# Side-chain swaps in a nanobody against single-stranded DNA-binding protein

The target is single-stranded DNA-binding protein: MIKLEIVGNLGADAEIKDYNGNKFVSFRVAHSEKWVDRQTGAITTQTIWVSCSLNGDGKGLTEYLKKGTKVFLRGTPNFVTYSSPTTHKIETGVNLFVKEIELCGGRQEQSQNNNDEVKGHPELNGVKPL

The starting nanobody, numbered sequentially along the chain, is: DVQLVESGGGLVQPGGSLRLSCAASGRLSSDSQMGWFRQAPGKEREFVVAIDWDGTTYDAVSLEGRFTISRDNAKNTVYLQINSLRPEDTAVYYCASRKRFPDGGSFFPFDFDYWGQGTLVTVSS

The two are predicted to dock like this:
């Protein structure tokens, strides 16, 4: 058994989609970490994107899954590795089959108005979010 | 709404080549991303290649560059050129479309909004 956990913010409102005749809630979550360069004071940000699938129609939860909402997710990960001959980069896409979901903190309007947590880590320049 | 229709599938010999087409009807925006997936019998649908409106392409690493996508925006059509065909390439090939997400990359079937009906490619063993 392999599980992935992420705390992050939705990049857009969740959508209800159909795949193979089954409905699911689809959304993408970003986790960002920030680092401060001790020599220059510059801020470096690393962002990782995870594509999320919640089986079913969300049973009312979907109306709360709006852009900027902070969530905790746990589930089964899946990965695809791809390259771009145009940009000469190799990247990994991450999908999470969501088993557990929790809305974090206060209301999403509060989260939308302020920056989320900040930690010191290097930013990966030129790397697209997963 | 967008409708996608694949064509060009058929029976081919190993080592051969095949060109698939996907005609899109309806309105595609300048932020649309088109791609190809395939599904072999008894397997999950897997990513093959994708292309952005600006011509940027994305290839599944496992397929070793044998699959080339191109698009003709005037005809609202994308193409899949398959070279050096192997029996393992036998599958139903699906054209798919989505609005490009801000992060640019994530090529799972669940990420795509519109699908064609598929076209069968059979490579004789």
């Amino acid at each position: 058994m392999i599980k992935l956990e992420i705390v992050g913010n939705l990049g857009a409102d969740a959508e209800i989609k159909d795949y193979n005749g089954n409905k699911f809630v689809s959304f993408r979550v970003a986790h960002s970490e920030k680092w401060v360069d001790r020599q220059t004071g510059a801020i470096t940000t690393q962002t990782i994107w995870v594509s999320c699938s919640l089986n079913g129609d969300g049973k009312g939860l979907t109306e709360y899954l709006k852009k900027g909402t902070k969530v905790f997710l746990r589930g089964t990960p899946n990965f695809v590795t791809y390259s771009s001959p145009t940009t000469h980069k190799i990247e990994t896409g991450v999908n999470l089959f969501v088993k557990e979901i929790e809305l974090c903190g206060g209301r999403q309007e509060q989260s939308q108005n302020n920056n989320d947590e900040v930690k010191g880590h290097p930013e990966l320049n030129g790397v697209k979010p997963l | 709404d967008v409708q996608l229709v694949e064509s060009g599938g058929g029976l081919v010999q190993p080592g051969g080549s095949l060109r698939l087409s996907c005609a899109a009807s309806g309105r595609l925006s300048s932020d649309s991303q088109m791609g190809w997936f395939r599904q072999a019998p008894g397997k999950e649908r897997e990513f093959v290649v994708a292309i952005d409106w600006d011509g940027t392409t994305y290839d599944a690493v496992s397929l070793e560059g044998r699959f080339t996508i191109s698009r003709d925006n005037a005809k609202n059509t994308v193409y899949l050129q398959i070279n050096s065909l192997r029996p393992e390439d036998t599958a139903v090939y699906y054209c798919a479309s989505r609005k490009r997400f801000p992060d640019g990359g994530s090529f799972f079937p669940f990420d795509f909004d519109y699908w064609g009906q598929g076209t069968l490619v059979t490579v004789s063993s």

All structures and binding outcomes here are computed predictions, not measurements.

## Contacts with target Arg28 and Tyr82

The first variant is F101P. Binder Phe101, in CDR3, rests against target Arg28. In this mutant, predicted binding is greatly diminished relative to the start. No reliable bound arrangement emerges, so there are no new contacts to inspect. Proline removes a ring suited to lying against arginine and also restricts the backbone, and either could matter.

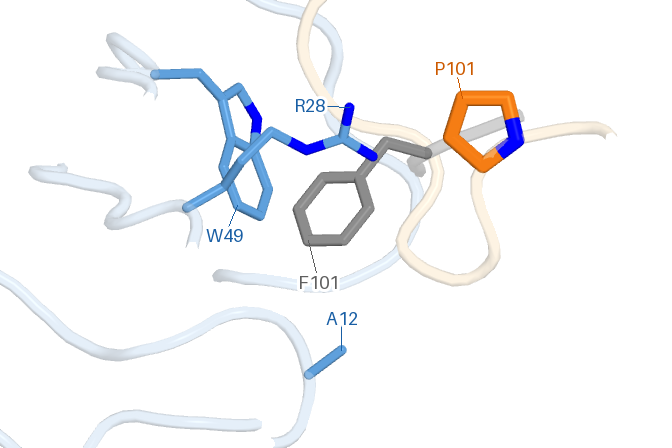
F101P is shown near target Ala12, Arg28 and Trp49, with the old side chain gray, the new one orange and target residues blue. Throughout, dashed lines are the polar contacts of just the one model drawn; the text counts only contacts that most of the models share.

Next come Y58K and F112Y together. Binder Tyr58, in CDR2, leans on target Tyr82, while Phe112 in CDR3 only grazes target Lys17. This double swap weakens predicted binding. Both new residues keep the same partners, but binder Phe47 loses target Val80, and binder Phe108 loses target Asn78 and Phe79. Binder Arg98 also approaches the like-charged target Arg28. These costs may outweigh the gains, which include a salt bridge from binder Lys99 to target Glu15.

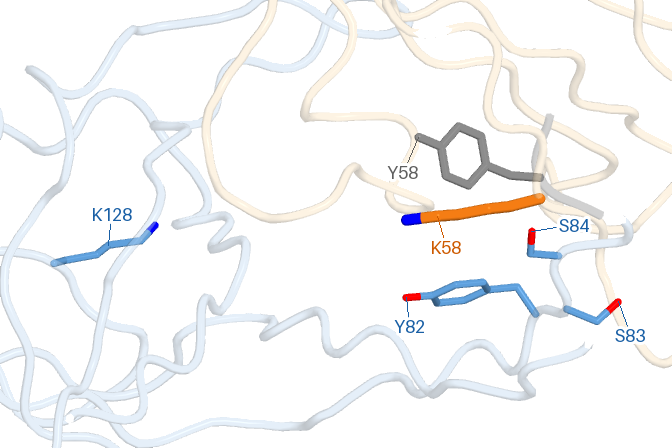
Y58K is shown with target Tyr82, Ser83, Ser84 and Lys128.

G105Y puts a large ring on a CDR3 glycine that just brushes target Tyr82. For this variant, the expected strength of binding shrinks. Binder Tyr105 makes only glancing contact with target Tyr82 and Gly93, so it probably adds bulk with little packing in return.

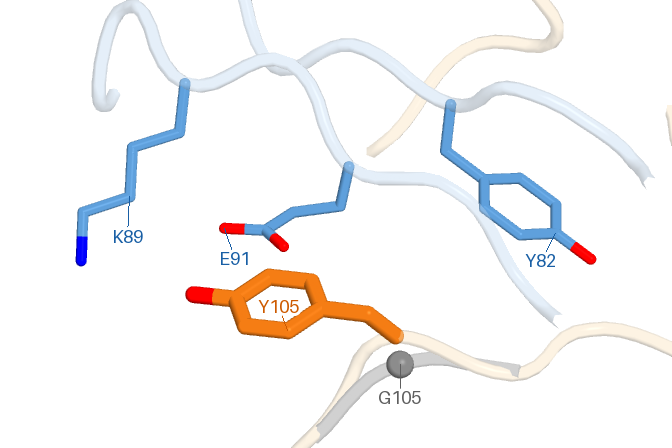
G105Y is shown with target Tyr82, Lys89 and Glu91.

Y58E replaces the CDR2 ring lying against target Tyr82 with an acid. Modelled binding after this swap deteriorates sharply, and the nanobody cannot be placed with confidence. Both charged replacements at this position appear in weaker variants, which suggests that target Tyr82 prefers an aromatic neighbor, although only Y58E tests this alone.

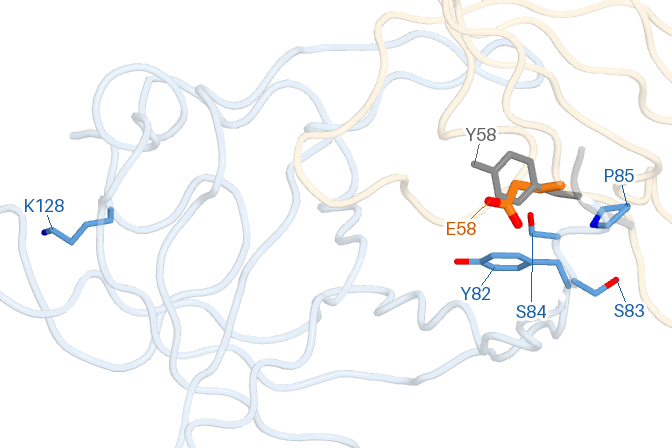
Y58E is shown with target Tyr82, Ser83, Ser84, Pro85 and Lys128.

## CDR3 beside target Lys17 and Tyr19

P109D and F112L change two CDR3 residues: Pro109 sits against target Tyr19, and Phe112 skims target Lys17. In this mutant, predicted binding is greatly diminished, and no dependable complex forms. Aspartate may be a poor substitute for a rigid, nonpolar ring beside tyrosine, but its effect cannot be separated from that of F112L.

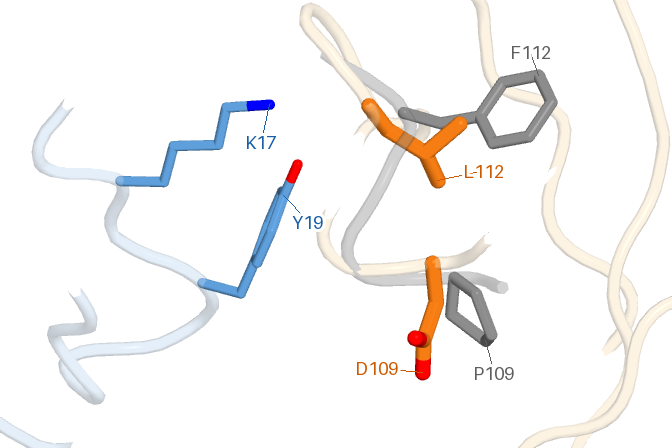
P109D and F112L are shown with target Lys17 and Tyr19.

The next variant pairs D103N with F110I. Binder Asp103 touches target Trp49, and binder Phe110 spans target Tyr19, Phe24, Asn95 and Phe97. This CDR3 pair leaves predicted binding about as it is, so the start remains the running best. Binder Asn103 still touches target Trp49. Binder Ile110 meets target Lys17 and Phe24 and takes over a backbone hydrogen bond to Lys17 from binder Asp111. The phenylalanine's broad reach therefore looks dispensable.

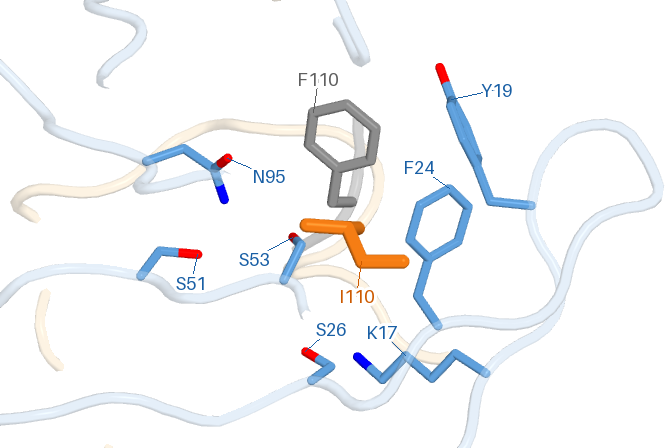
F110I is shown with target Lys17, Tyr19, Phe24, Ser26, Ser51, Ser53 and Asn95.

F110P removes that same ring from target Tyr19, Phe24, Asn95 and Phe97, this time as a single swap. For this variant, the computed strength of binding grows, and it becomes the running best.

Binder Pro110 nestles against target Tyr19 and Ser53, and its neighbors rearrange. Binder Ser106 reaches target Gly93 and hydrogen-bonds to target Asn95, while binder Phe108 leaves target Asn78, Phe79 and Val80 for a site at Ser51. Proline probably favors a loop shape that seats these neighbors better. When judging a swap, check the whole loop as well as the changed residue.

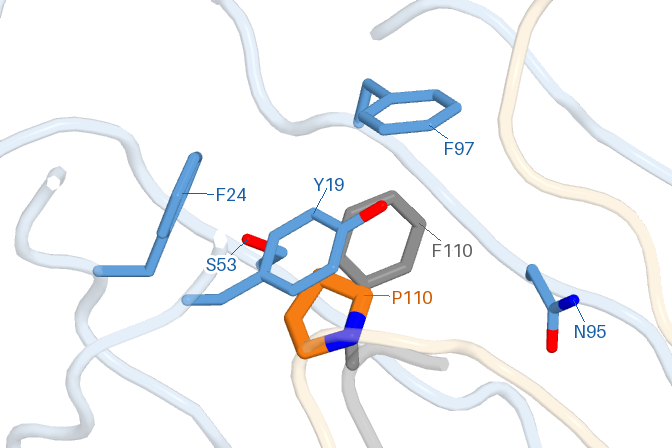
F110P is shown with target Tyr19, Phe24, Ser53, Asn95 and Phe97.

## The strands around target Ser51

With Pro110 carried forward, F101V and D111L are made together in CDR3. Binder Phe101 lies against target Arg28. Binder Asp111 forms a salt bridge with that arginine, hydrogen bonds with target Ser26 and Ser51, and a backbone hydrogen bond with target Lys17. Predicted binding after these swaps deteriorates.

Binder Val101 still touches the arginine, and Leu111 keeps the backbone bond but offers only packing in place of the other polar links. A purely nonpolar side chain may suit this polar patch poorly, though losing the ring at 101 could also contribute.

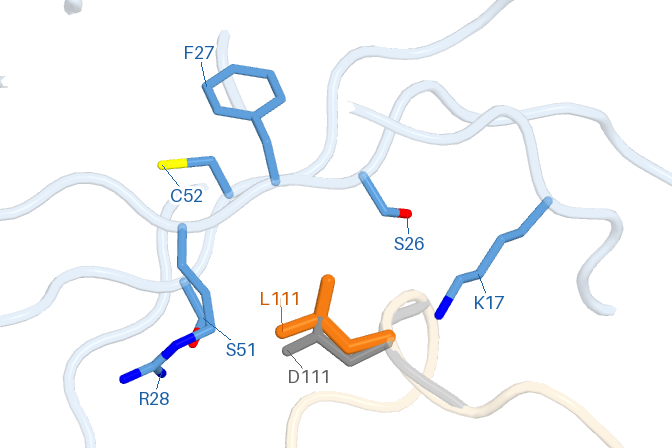
D111L is shown with target Lys17, Ser26, Phe27, Arg28, Ser51 and Cys52.

F108M alters the CDR3 ring that now covers target Ser51, Cys52, Ser53, Asn95, Leu96 and Phe97. This aromatic-to-flexible swap weakens modelled binding. Binder Met108 settles against target Asn78, Val80 and Asn95 instead, and binder Ser106 loses its hydrogen bond to Asn95. Binder Pro110 also parts from target Tyr19. A flat ring seems better able to span both strands and hold the loop there.

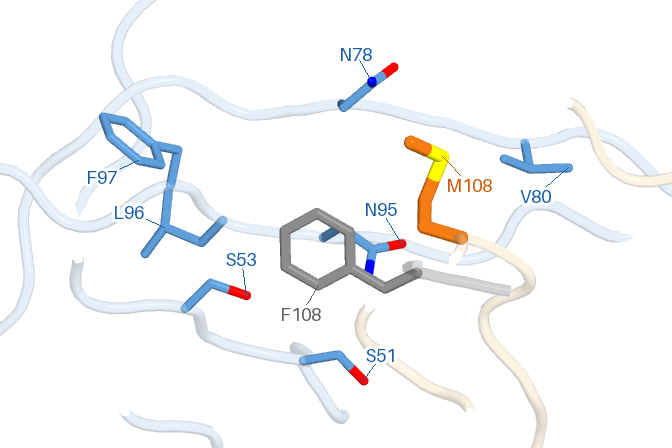
F108M is shown with target Ser51, Ser53, Asn78, Val80, Asn95, Leu96 and Phe97.

F108Q and P109L change that strand-spanning ring along with the binder proline resting on target Tyr19. In this mutant, expected binding is greatly diminished, with no trustworthy placement on the target. The likely cost is disturbing adjacent packing residues at once, but their shares are unknown.

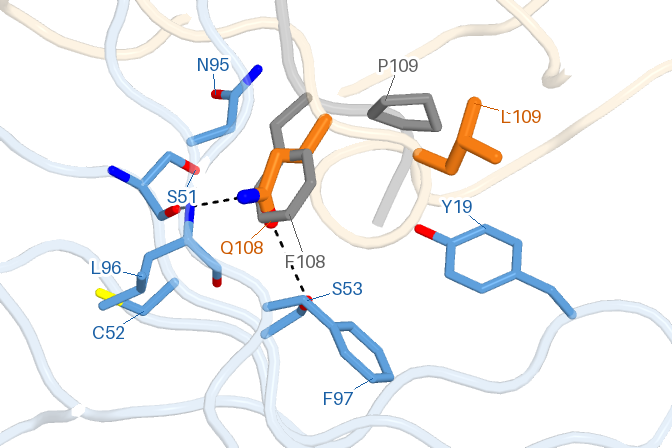
F108Q and P109L are shown with target Tyr19, Ser51 to Ser53 and Asn95 to Phe97.

## Loop contacts from target Tyr82 to Lys17

G55K and G105V replace two binder glycines. Gly55 in CDR2 hardly reaches target Thr86, while Gly105 in CDR3 now has a backbone hydrogen bond to target Tyr82. For this variant, the predicted strength of binding grows, and both swaps join the running best.

Binder Lys55 has no lasting target contact. Binder Val105 keeps the hydrogen bond and adds packing against Tyr82. Compact valine may fit where tyrosine found little to hold, but the loop has since gained Pro110, and a contribution from G55K cannot be excluded.

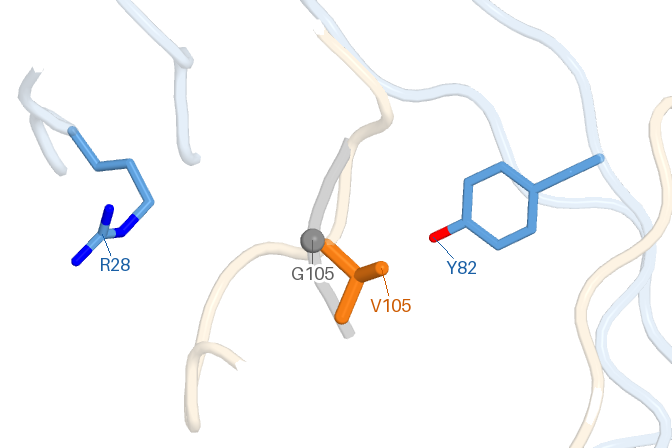
G105V is shown with target Arg28 and Tyr82.

F101S comes with D113E, both in CDR3. Binder Phe101 rests on target Arg28, and binder Asp113 forms a salt bridge with target Lys17 while sitting near the like-charged Glu15. Computed binding after these swaps deteriorates. Binder Ser101 scarcely reaches the arginine, and Glu113 loses the salt bridge and merely brushes target Asp18. Either loss could explain the result. Keeping a charge does not guarantee keeping its partner.

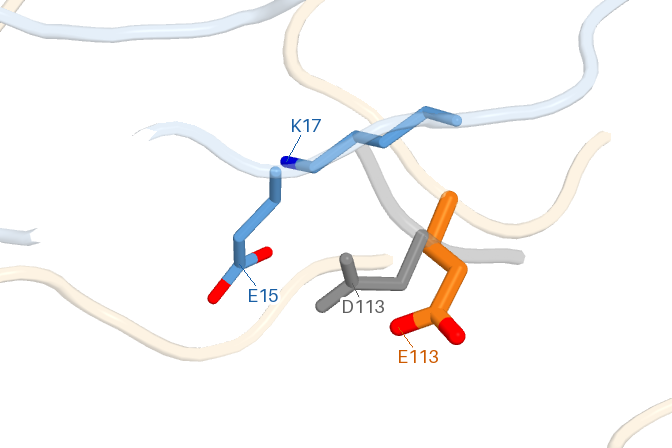
D113E is shown with target Glu15 and Lys17.

S106T and P110V put beta-branched side chains into CDR3. Binder Ser106 touches target Gly93 and hydrogen-bonds to Asn95, and binder Pro110 contacts target Ser53. This pair greatly weakens predicted binding.

Binder Thr106 moves to target Ser51, while binder Phe108 leaves target Ser51 to Ser53 and returns to Asn78, Phe79 and Val80. Binder Val110 gains backbone hydrogen bonds to target Lys17 and Ser26, apparently too little compensation. The pair seems to undo the rearrangement that came with F110P.

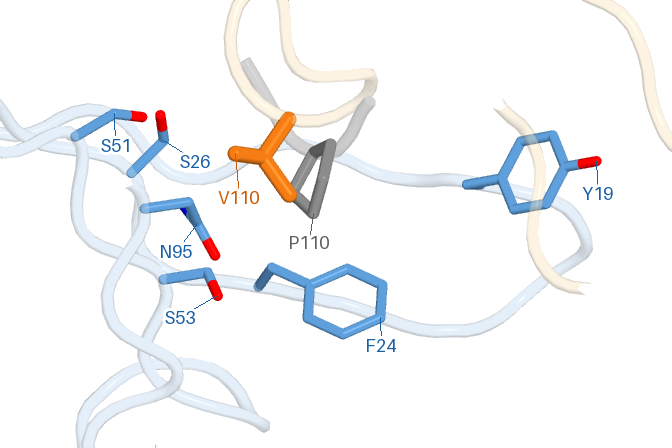
P110V is shown with target Tyr19, Phe24, Ser26, Ser51, Ser53 and Asn95.

## CDR3 along target Ser26 to Arg28

R100A and F101Y change CDR3 neighbors: Arg100 has no stable target contact, and Phe101 leans on target Arg28. In this mutant, predicted binding is enhanced, and both swaps enter the running best. Binder Ala100 likewise finds no partner, Tyr101 stays against the arginine, and binder Asp111 gains a salt bridge to target Lys17. Removing a positive charge from a loop facing basic residues may help, as may the tyrosine, but neither is tested alone.

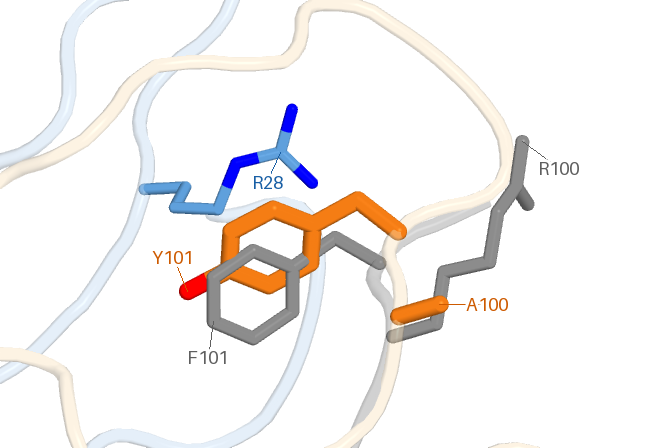
R100A and F101Y are shown with target Arg28.

P102Y is paired with D111H, again in CDR3. Binder Pro102 has no persistent target contact. Binder Asp111 holds target Lys17 through a salt bridge and a backbone hydrogen bond, and also hydrogen-bonds to target Ser26. Modelled binding after these swaps improves, making this the running best.

Binder His111 keeps the backbone bond, lies against target Ser26, Phe27 and Ser51, and hydrogen-bonds to the backbone of target Cys52. Binder Pro110 adds a backbone hydrogen bond to Ser26. Unlike leucine, histidine offers both packing and side-chain hydrogen bonding, which may offset the lost salt bridge. Binder Tyr102 has no regular partner, so contacts do not explain any part it plays.

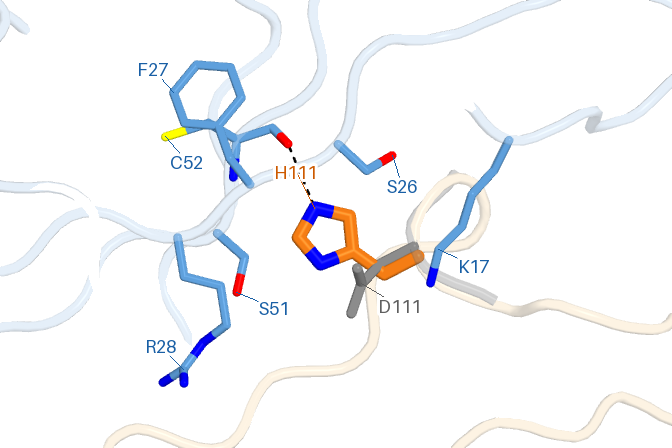
D111H is shown with target Lys17, Ser26, Phe27, Arg28, Ser51 and Cys52.

## The whole interface

The best design overall carries G55K, R100A, F101Y, P102Y, G105V, F110P and D111H. It is predicted to bind far better than the start, with a confidently modelled interface.

Its sequence is: DVQLVESGGGLVQPGGSLRLSCAASGRLSSDSQMGWFRQAPGKEREFVVAIDWDKTTYDAVSLEGRFTISRDNAKNTVYLQINSLRPEDTAVYYCASRKAYYDGVSFFPPHFDYWGQGTLVTVSS

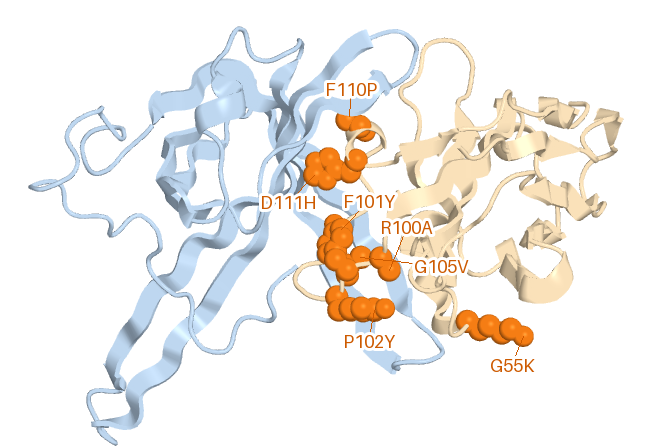
The final complex is shown with the target pale blue, the binder pale orange and side chains that differ from the start as orange spheres.

The predictions favor a CDR3 shaped to lie across the target's strands. Binder Phe108 supplies a flat ring over target Ser51 to Ser53 and Asn95 to Phe97, with binder prolines 109 and 110 against target Tyr19. Only F110P shows its benefit in isolation, since the other retained swaps arrive in pairs.

Around that core, the models favor aromatic rings at binder 58 and 101, facing target Tyr82 and Arg28 respectively. More tentatively, they favor a compact nonpolar side chain at binder 105, serine at 106, a ring that can hydrogen-bond at 111, and aspartate at 113 for target Lys17. Binder Thr57, Asp59 and Val61, never swapped here, add backbone hydrogen bonds along target Thr81 to Ser84.

On the binder, the predictions argue against a charge at 58, proline or small residues at 101, tyrosine at 105, and flexible replacements at 108. Be wary also of replacing either proline at 109 and 110, or of any swap that pulls Phe108 off its site.